The binder covers a helical surface on kinesin light chain from Adineta steineri, where a largely nonpolar stretch near the start of the target sequence is bordered by charged side chains. All structures here are predictions, and every effect on binding is computed from them rather than measured.

Target sequence: MTSVFAGLSFTKHTMGLVKHALGQREEAISLLKETLEIRRQSYGDDHPDVAQVYYSLAVIYADTDDKQIAFQYAQTALNIYQAKLPKHHPSLKRASELVERISSYQRESILPQSEYHNVQE

Starting minibinder, 92 residues: SKSKKKLNRFIDRVVKRLEEEGEDDEDGYREEADRALERGEITKAEARERLEELLEAYDKNPSKIHEKYGISDRNLGRYLLFLVAVLQSEER

Predicted complex (target, then binder):
């Protein structure tokens, strides 16, 4: 039973990515959240296949105004990968890079403006 | 039919290359998509058409899409990721 549901979740995850590629962001998020719940129930909260869905959600939200939500999902994925995968595993590396990219985007948006404003005064 | 066999052989070649190239990460799909576009093995128009067909088939019967194309659920997923990578490629 569990493996059957988990197996079907692979296609649901992929269809979420397809919906996003076609500009159907809300439908993509809905499919990925359904995938997340199926995998959490099948594998538990700390499984790498659950982290994969958090990573996918983070990628989608990183393209929106919701950078904080993107960061929370990316950090969740990274935390699971760090606990479950070898240090040099490709999935862990990608999640770490995503977290840094989102953090750097936020710093550049805020820091240059803040420093410039403070320096002038 | 010959058309179905032709499509299945193409899917099998793509999946085999992905397995040989470190297969199931985003960089592997992008590299295979770039390669396929560069070699003329697929166009973006063909990838979009195939994705549209797969989306329609998924809407009609999500649990049996793999049977329609004669491919395992996992390899269908790999093919879907390849098609997405083709559409997202900066190649022409």
């Amino acid at each position: 039973m569990t493996s059957v549901f988990a197996g079907l979740s692979f296609t649901k995850h992929t269809m979420g990515l397809v919906k996003h590629a076609l500009g159907q962001r809300e439908e993509a998020i809905s499919l990925l959240k359904e995938t997340l719940e199926i995998r959490r129930q099948s594998y538990g909260d700390d499984h790498p296949d659950v982290a994969q869905v958090y990573y996918s959600l983070a990628v989608i939200y990183a393209d929106t105004d919701d950078k904080q939500i993107a960061f929370q999902y990316a950090q969740t994925a990274l935390n699971i990968y760090q606990a479950k995968l070898p240090k040099h595993h490709p999935s862990l590396k990608r999640a770490s890079e995503l977290v840094e990219r989102i953090s750097s985007y936020q710093r550049e948006s805020i820091l240059p403006q803040s420093e410039y404003h403070n320096v002038q005064e | 039919s010959k058309s179905k066999k032709k499509l299945n052989r193409f899917i099998d070649r793509v999946v085999k290359r992905l397995e040989e190239e470190g297969e199931d990460d985003e960089d592997g799909y992008r590299e295979e998509a770039d390669r396929a576009l560069e070699r003329g093995e697929i166009t973006k128009a063909e990838a979009r058409e195939r994705l549209e067909e797969l989306l329609e088939a998924y809407d009609k019967n999500p649990s049996k899409i793999h049977e329609k194309y004669g491919i395992s659920d996992r390899n269908l997923g790999r093919y879907l990721l390849f098609l997405v990578a083709v559409l997202q490629s900066e190649e022409r």

At the outset, binder helices 3 and 5 rest on target Thr11, Thr14, Met15 and Val18, while a binder loop reaches target Arg94. Each variant is built on and compared with the working design, the best one so far. Replacements always refer to the binder.

The first variant, p.Lys4Glu, reverses a charge in helix 1, where the lysine has no steady target contact. Predicted binding is essentially unchanged. The glutamate also stays clear of the target, although binder Asp73 now touches target Leu8. The starting sequence remains the working design.

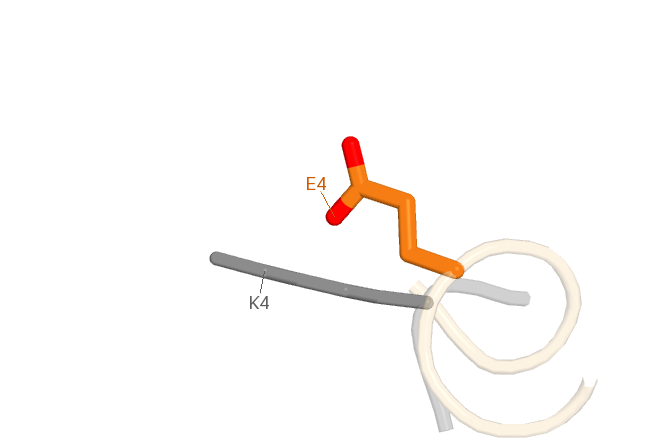
Binder p.Lys4Glu, with the old side chain gray and the new one orange; target residues, blue in close-ups, are too distant to appear. Here and below, any dashes link polar atoms that lie close in one sampled model; some don't hold up in repeat predictions, and the text doesn't count them.

Next, p.Leu55Phe in helix 3 is paired with p.Leu81Ile in helix 5. Leu55 lies against target Met15 and Val18, and Leu81 against target Thr14. The modelled interaction gets weaker, and no reliable pose emerges. A larger ring or a β-branched side chain may fit this surface poorly, but their effects cannot be separated.

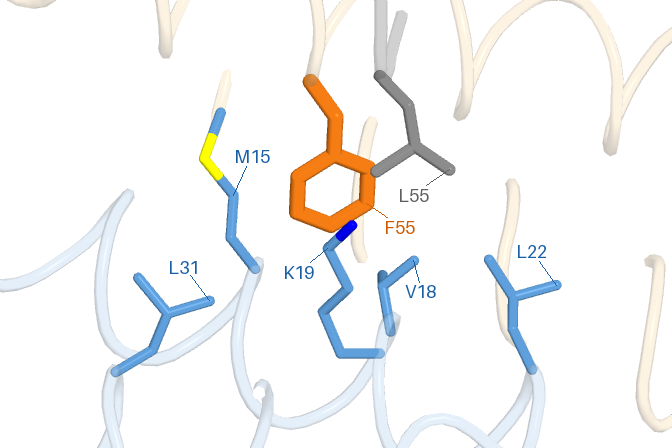
Binder p.Leu55Phe beside target Met15, Val18, Lys19 and Leu22.

With p.Asp25Arg and p.Asp73Glu, the variant alters a loop salt bridge to target Arg94 and a helix 5 hydrogen bond to target Thr11. Modelled binding holds about level. Glu73 keeps the hydrogen bond and Arg25 has no lasting contact, suggesting that this salt bridge is dispensable. Neither replacement is kept.

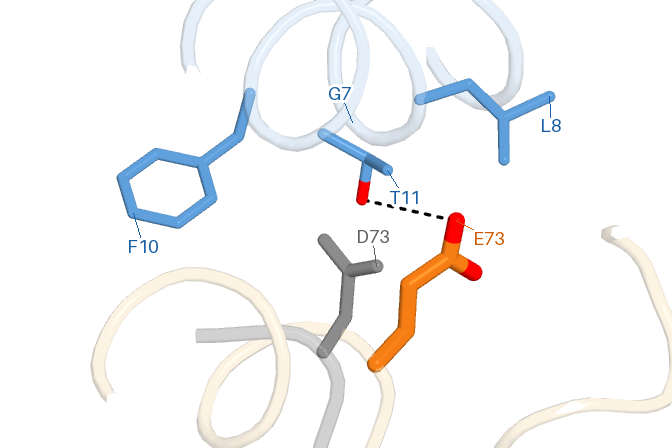
Binder p.Asp73Glu near target Leu8, Phe10 and Thr11.

In helix 3, p.Ala45Lys changes a residue with no steady target contact, and p.Leu55Ala trims the leucine lying on target Met15 and Val18. The pair is predicted to boost binding greatly. Lys45 makes no contact, and Ala55 only grazes target Met15, Val18, Lys19 and Leu22. Binder Leu51 and Glu52 now reach target Leu22, and binder Leu80 reaches target Val18. The smaller side chain plausibly lets the helices settle closer, although neither replacement is tested alone. Both enter the working design.

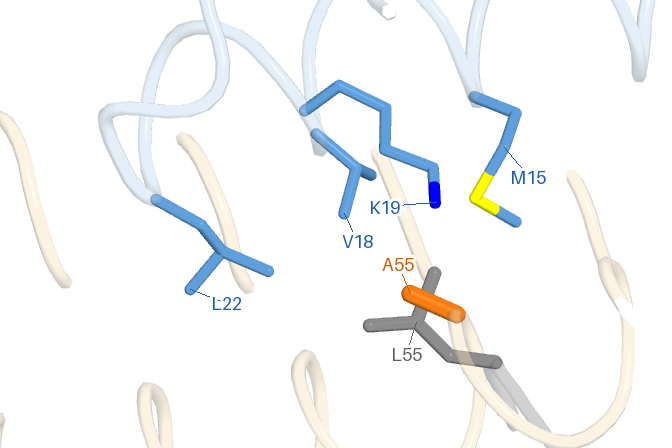
Binder p.Leu55Ala facing target Met15, Val18, Lys19 and Leu22.

The replacement p.Tyr58Asn removes a helix 3 aromatic ring that spans target Thr11 and Met15. This is predicted to diminish binding. Asparagine retains only Met15, probably because a short polar side chain covers less of the surface.

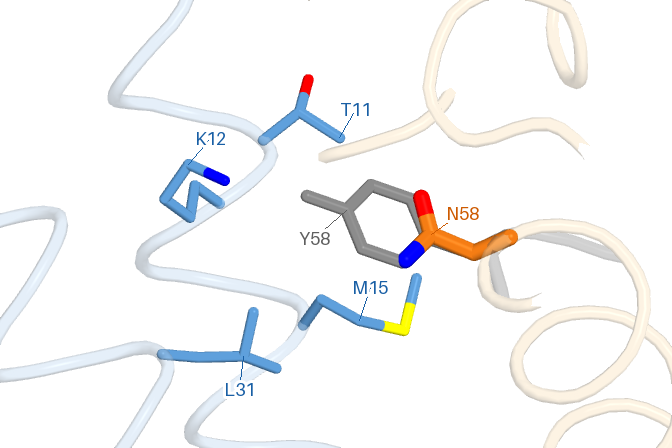
Binder p.Tyr58Asn near target Thr11, Lys12 and Met15.

At the same site, p.Tyr58Ile exchanges the ring over target Thr11 and Met15 for a branched aliphatic group. Again the modelled interaction gets weaker. Isoleucine touches only Met15, and the pose shifts, bringing binder Arg30 near the like charge of target Arg94. Hydrophobicity alone apparently cannot replace the ring's reach and shape, so tyrosine stays.

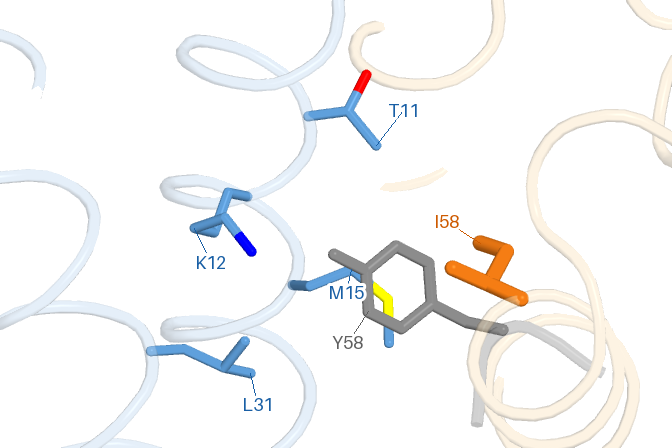
Binder p.Tyr58Ile near target Thr11, Lys12 and Met15.

Then p.Ala55Lys lengthens the residue that lightly brushes target Met15, Val18, Lys19 and Leu22. Predicted binding weakens sharply. The lysine lies against target Met15, Lys19, Leu22 and Gln24, but its bulk may hold the helices apart, and it brings positive charge near Lys19. Fuller contact by one residue need not improve an interface.

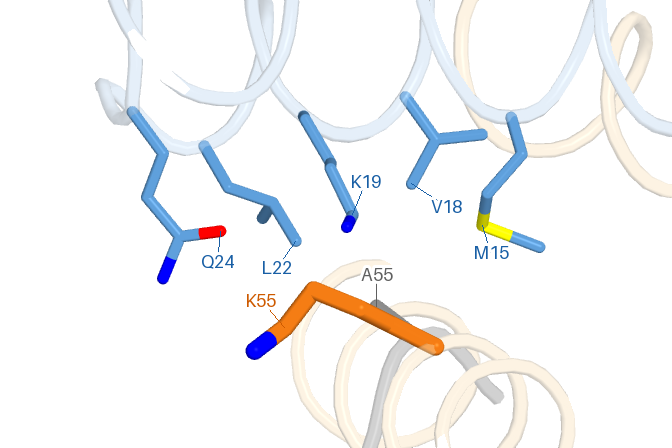
Binder p.Ala55Lys among target Met15, Lys19, Leu22 and Gln24.

In helix 2, p.Glu26Arg reverses the charge of a glutamate that rests on target Arg94 and forms a salt bridge with it. The predicted effect on binding is negligible. Arg26 still lies against Arg94 despite their like charges, so this pairing seems to contribute little here. Glu26 is retained.

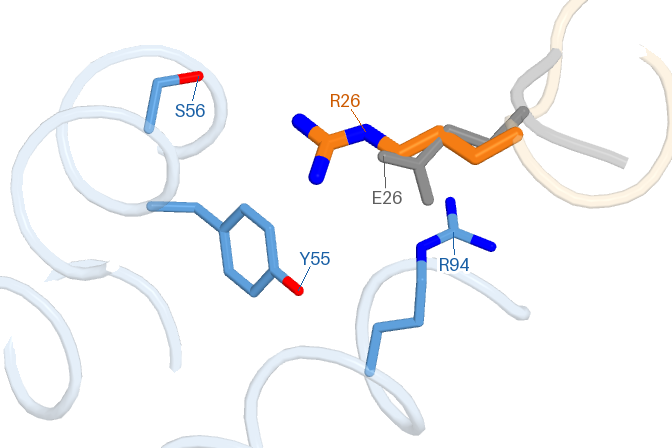
Binder p.Glu26Arg near target Tyr55, Ser56 and Arg94.

The replacement p.Lys4Glu returns, now alongside Lys45 and Ala55, with Lys4 still away from the target. This time it is predicted to strengthen binding, and it joins the working design. Glu4 makes no contact, but the pose shifts. Binder Leu76 meets target Thr11, and binder Arg30 leans on target Arg94 despite the shared charge. Binder Tyr58 leaves target Thr11, and binder Val84 leaves target Ala21. The contacts do not explain how a remote residue does this, but its effect evidently depends on the surrounding sequence.

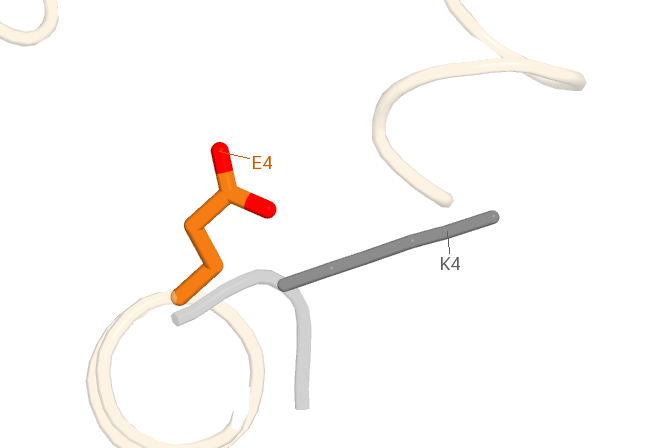
Binder p.Lys4Glu, with the old binder overlaid on the new pose and no target residue near enough to draw.

The conservative p.Asp24Glu lengthens a loop residue that has no steady target contact. It is predicted to weaken binding. Glu24 also stays off the target. Binder Asp73 gains hydrogen bonds to target Thr11, while binder Glu26 takes over from Arg30 in resting on target Arg94. An indirect effect on loop shape is possible.

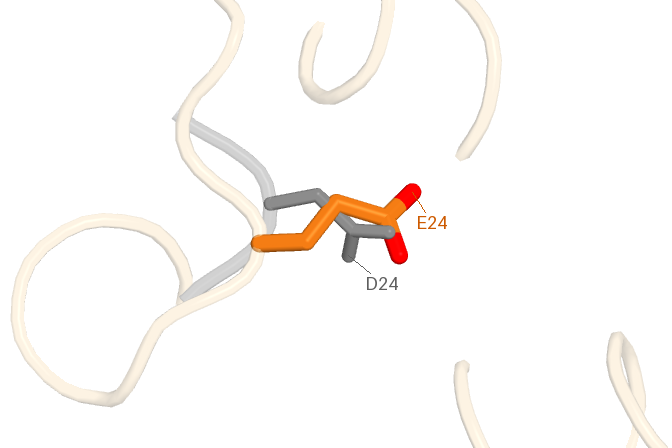
Binder p.Asp24Glu, with the old binder overlaid on the new pose and no target residue in range.

The next variant combines p.Lys45Ala, at a position away from the target, with p.Tyr58Lys, where the ring covers target Met15. The modelled interaction gets much weaker. Ala45 touches nothing on the target and Lys58 still meets Met15, but binder Leu76 loses target Thr11 and binder Arg78 loses target Phe10. Removing the ring is a plausible cause, given the earlier results at 58, though the reversion at 45 may contribute.

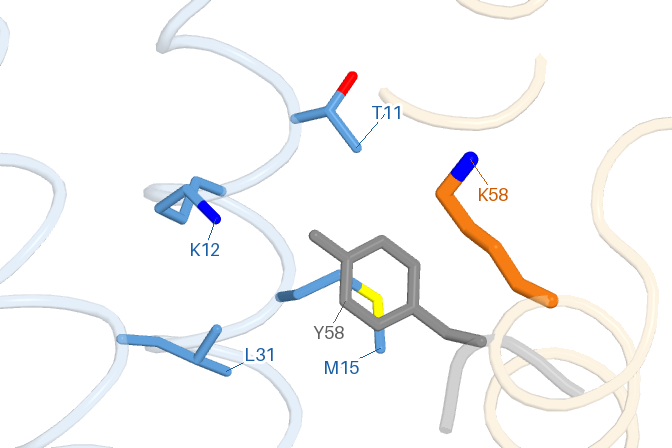
Binder p.Tyr58Lys near target Thr11, Lys12 and Met15.

Back in the loop, p.Asp24Leu makes the noncontacting aspartate hydrophobic. Binding is predicted to diminish. Leu24 finds no partner, binder Glu26 again replaces Arg30 against target Arg94, and binder Leu76 leaves target Thr11. Since glutamate also fares poorly, aspartate's short polar side chain may help shape the turn into helix 2.

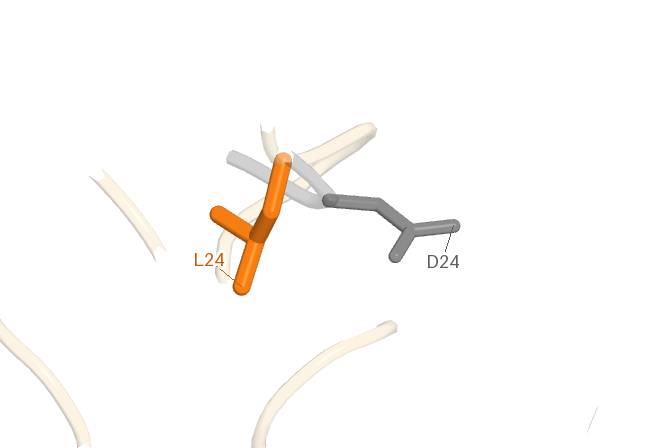
Binder p.Asp24Leu, with the old binder overlaid on the new pose and no target residue nearby.

Here p.Asp24Ser changes the same off-target loop residue, while p.Glu26Asp shortens a side chain that now hydrogen-bonds to target Gln52 and pairs with target Arg94. Together they are predicted to weaken binding. Ser24 makes no contact and Asp26 only skims Arg94. Binder Asp25 gains a salt bridge to Arg94 and binder Asp73 hydrogen-bonds to target Thr11, but binder Arg30, Leu76 and Arg78 lose packing. Either an altered loop or the shorter reach could be responsible.

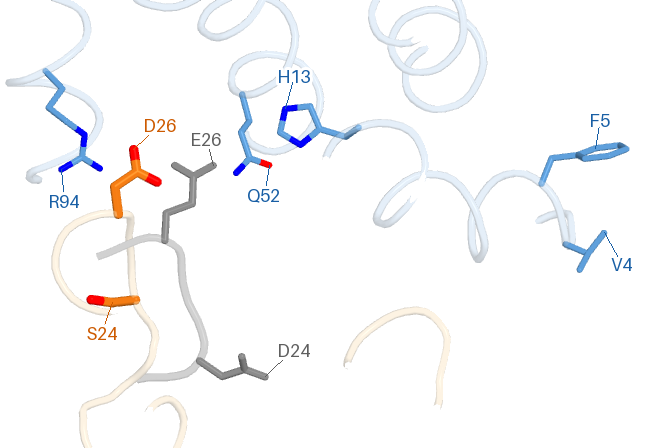
Binder p.Glu26Asp and p.Asp24Ser, with target His13, Gln52 and Arg94.

Another pair is p.Tyr58Val, at the ring on target Met15, and p.Leu80Tyr, at the helix 5 leucine that sits across target Thr14, Met15 and Val18. The modelled interaction gets far weaker, with no dependable pose from which to read contacts. Valine may leave a gap and tyrosine may crowd the centre, but neither is isolated.

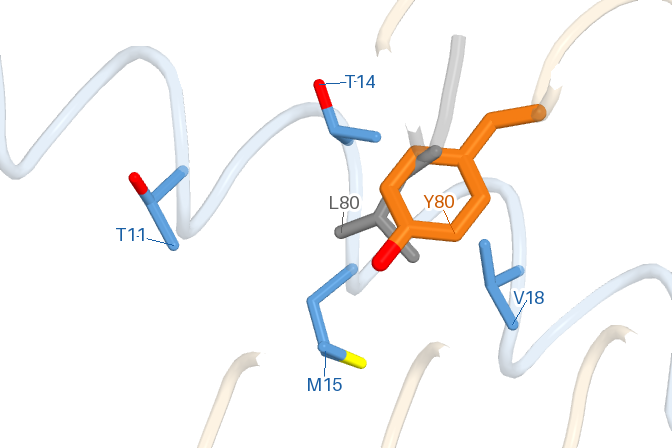
Binder p.Leu80Tyr facing target Thr11, Thr14, Met15 and Val18.

In p.Glu26Ser with p.Gln88Asp, the old glutamate engages target Gln52 and Arg94, and the helix 5 glutamine just brushes target Ala21. This combination is predicted to diminish binding. Ser26 scarcely reaches Arg94, Asp88 has no steady contact, and binder Asp27 and Arg30 lose their interactions with Arg94. Because arginine was tolerated at 26 in an earlier working design, length may matter more there than charge, though Asp88 could share the blame.

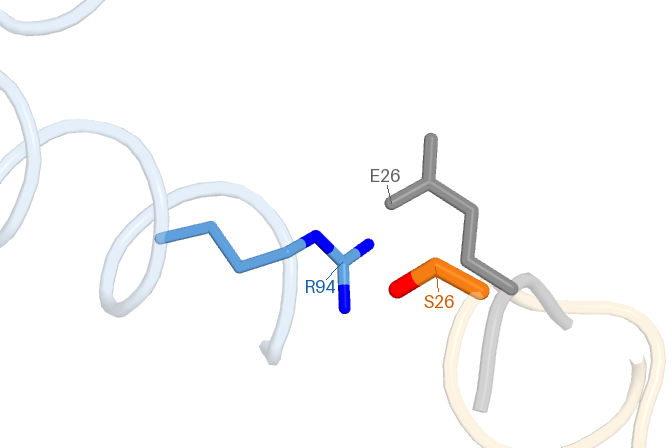
Binder p.Glu26Ser near target Arg94, with the old binder overlaid on the new pose.

In helix 3, p.Ala55Val enlarges the alanine skimming target Met15, Val18, Lys19 and Leu22. It comes with p.Asp59Glu, at an aspartate that pairs with target Lys19 and lies near the like charge of target Glu27. Predicted binding diminishes steeply. Val55 presses on Met15 and Lys19, and Glu59 keeps both charge interactions. Binder Tyr58 and Val84 regain their earlier contacts, while binder Arg30, Leu76 and Arg78 lose packing. Bulk at 55 is the likelier cause, in line with the lysine result, but Glu59 cannot be excluded.

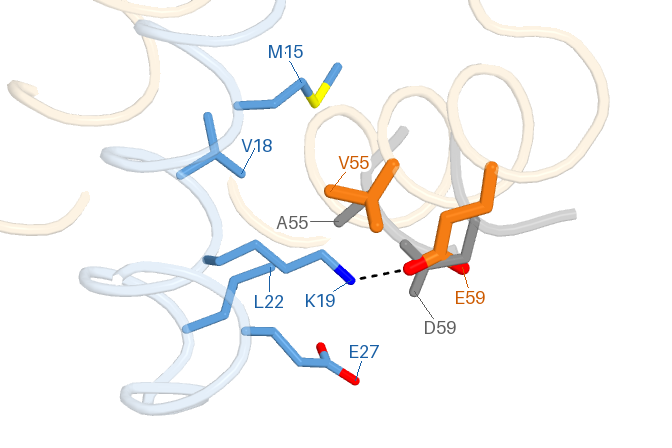
Binder p.Ala55Val and p.Asp59Glu beside target Met15, Val18, Lys19, Leu22 and Glu27.

The best design overall carries p.Lys4Glu, p.Ala45Lys and p.Leu55Ala. Its interface is modelled with confidence, and it is predicted to bind far more strongly than the starting sequence.

Final sequence: SKSEKKLNRFIDRVVKRLEEEGEDDEDGYREEADRALERGEITKKEARERLEELAEAYDKNPSKIHEKYGISDRNLGRYLLFLVAVLQSEER

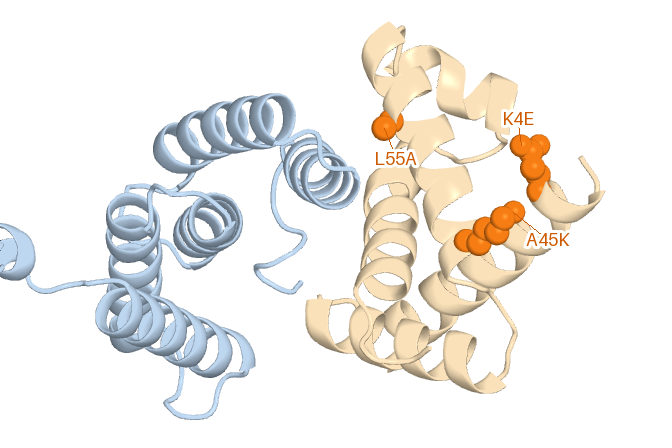
The final complex, with the target pale blue, the binder pale orange and side chains that differ from the start as orange spheres.

The predictions favor close nonpolar packing along target Phe10, Thr11, Thr14, Met15, Val18 and Leu22. Binder leucines 51, 76, 80 and 81 and Val84 supply much of it, helped by Glu52, Arg78 and a backbone hydrogen bond from Gly77 to target Thr11. Position 55 does best as a small alanine, and position 58 as a tyrosine over target Met15.

At the edges, the favored design pairs binder Asp59 with target Lys19, and binder Glu26 and Asp27 with target Arg94, although charge at 26 appears less important than length. Away from the target, the predictions favor keeping Asp24, Glu4 and Lys45, the last without separate evidence. They argue against bulk at 55, loss of the ring at 58 and, less certainly, a short side chain at 26 or an aromatic one at 80.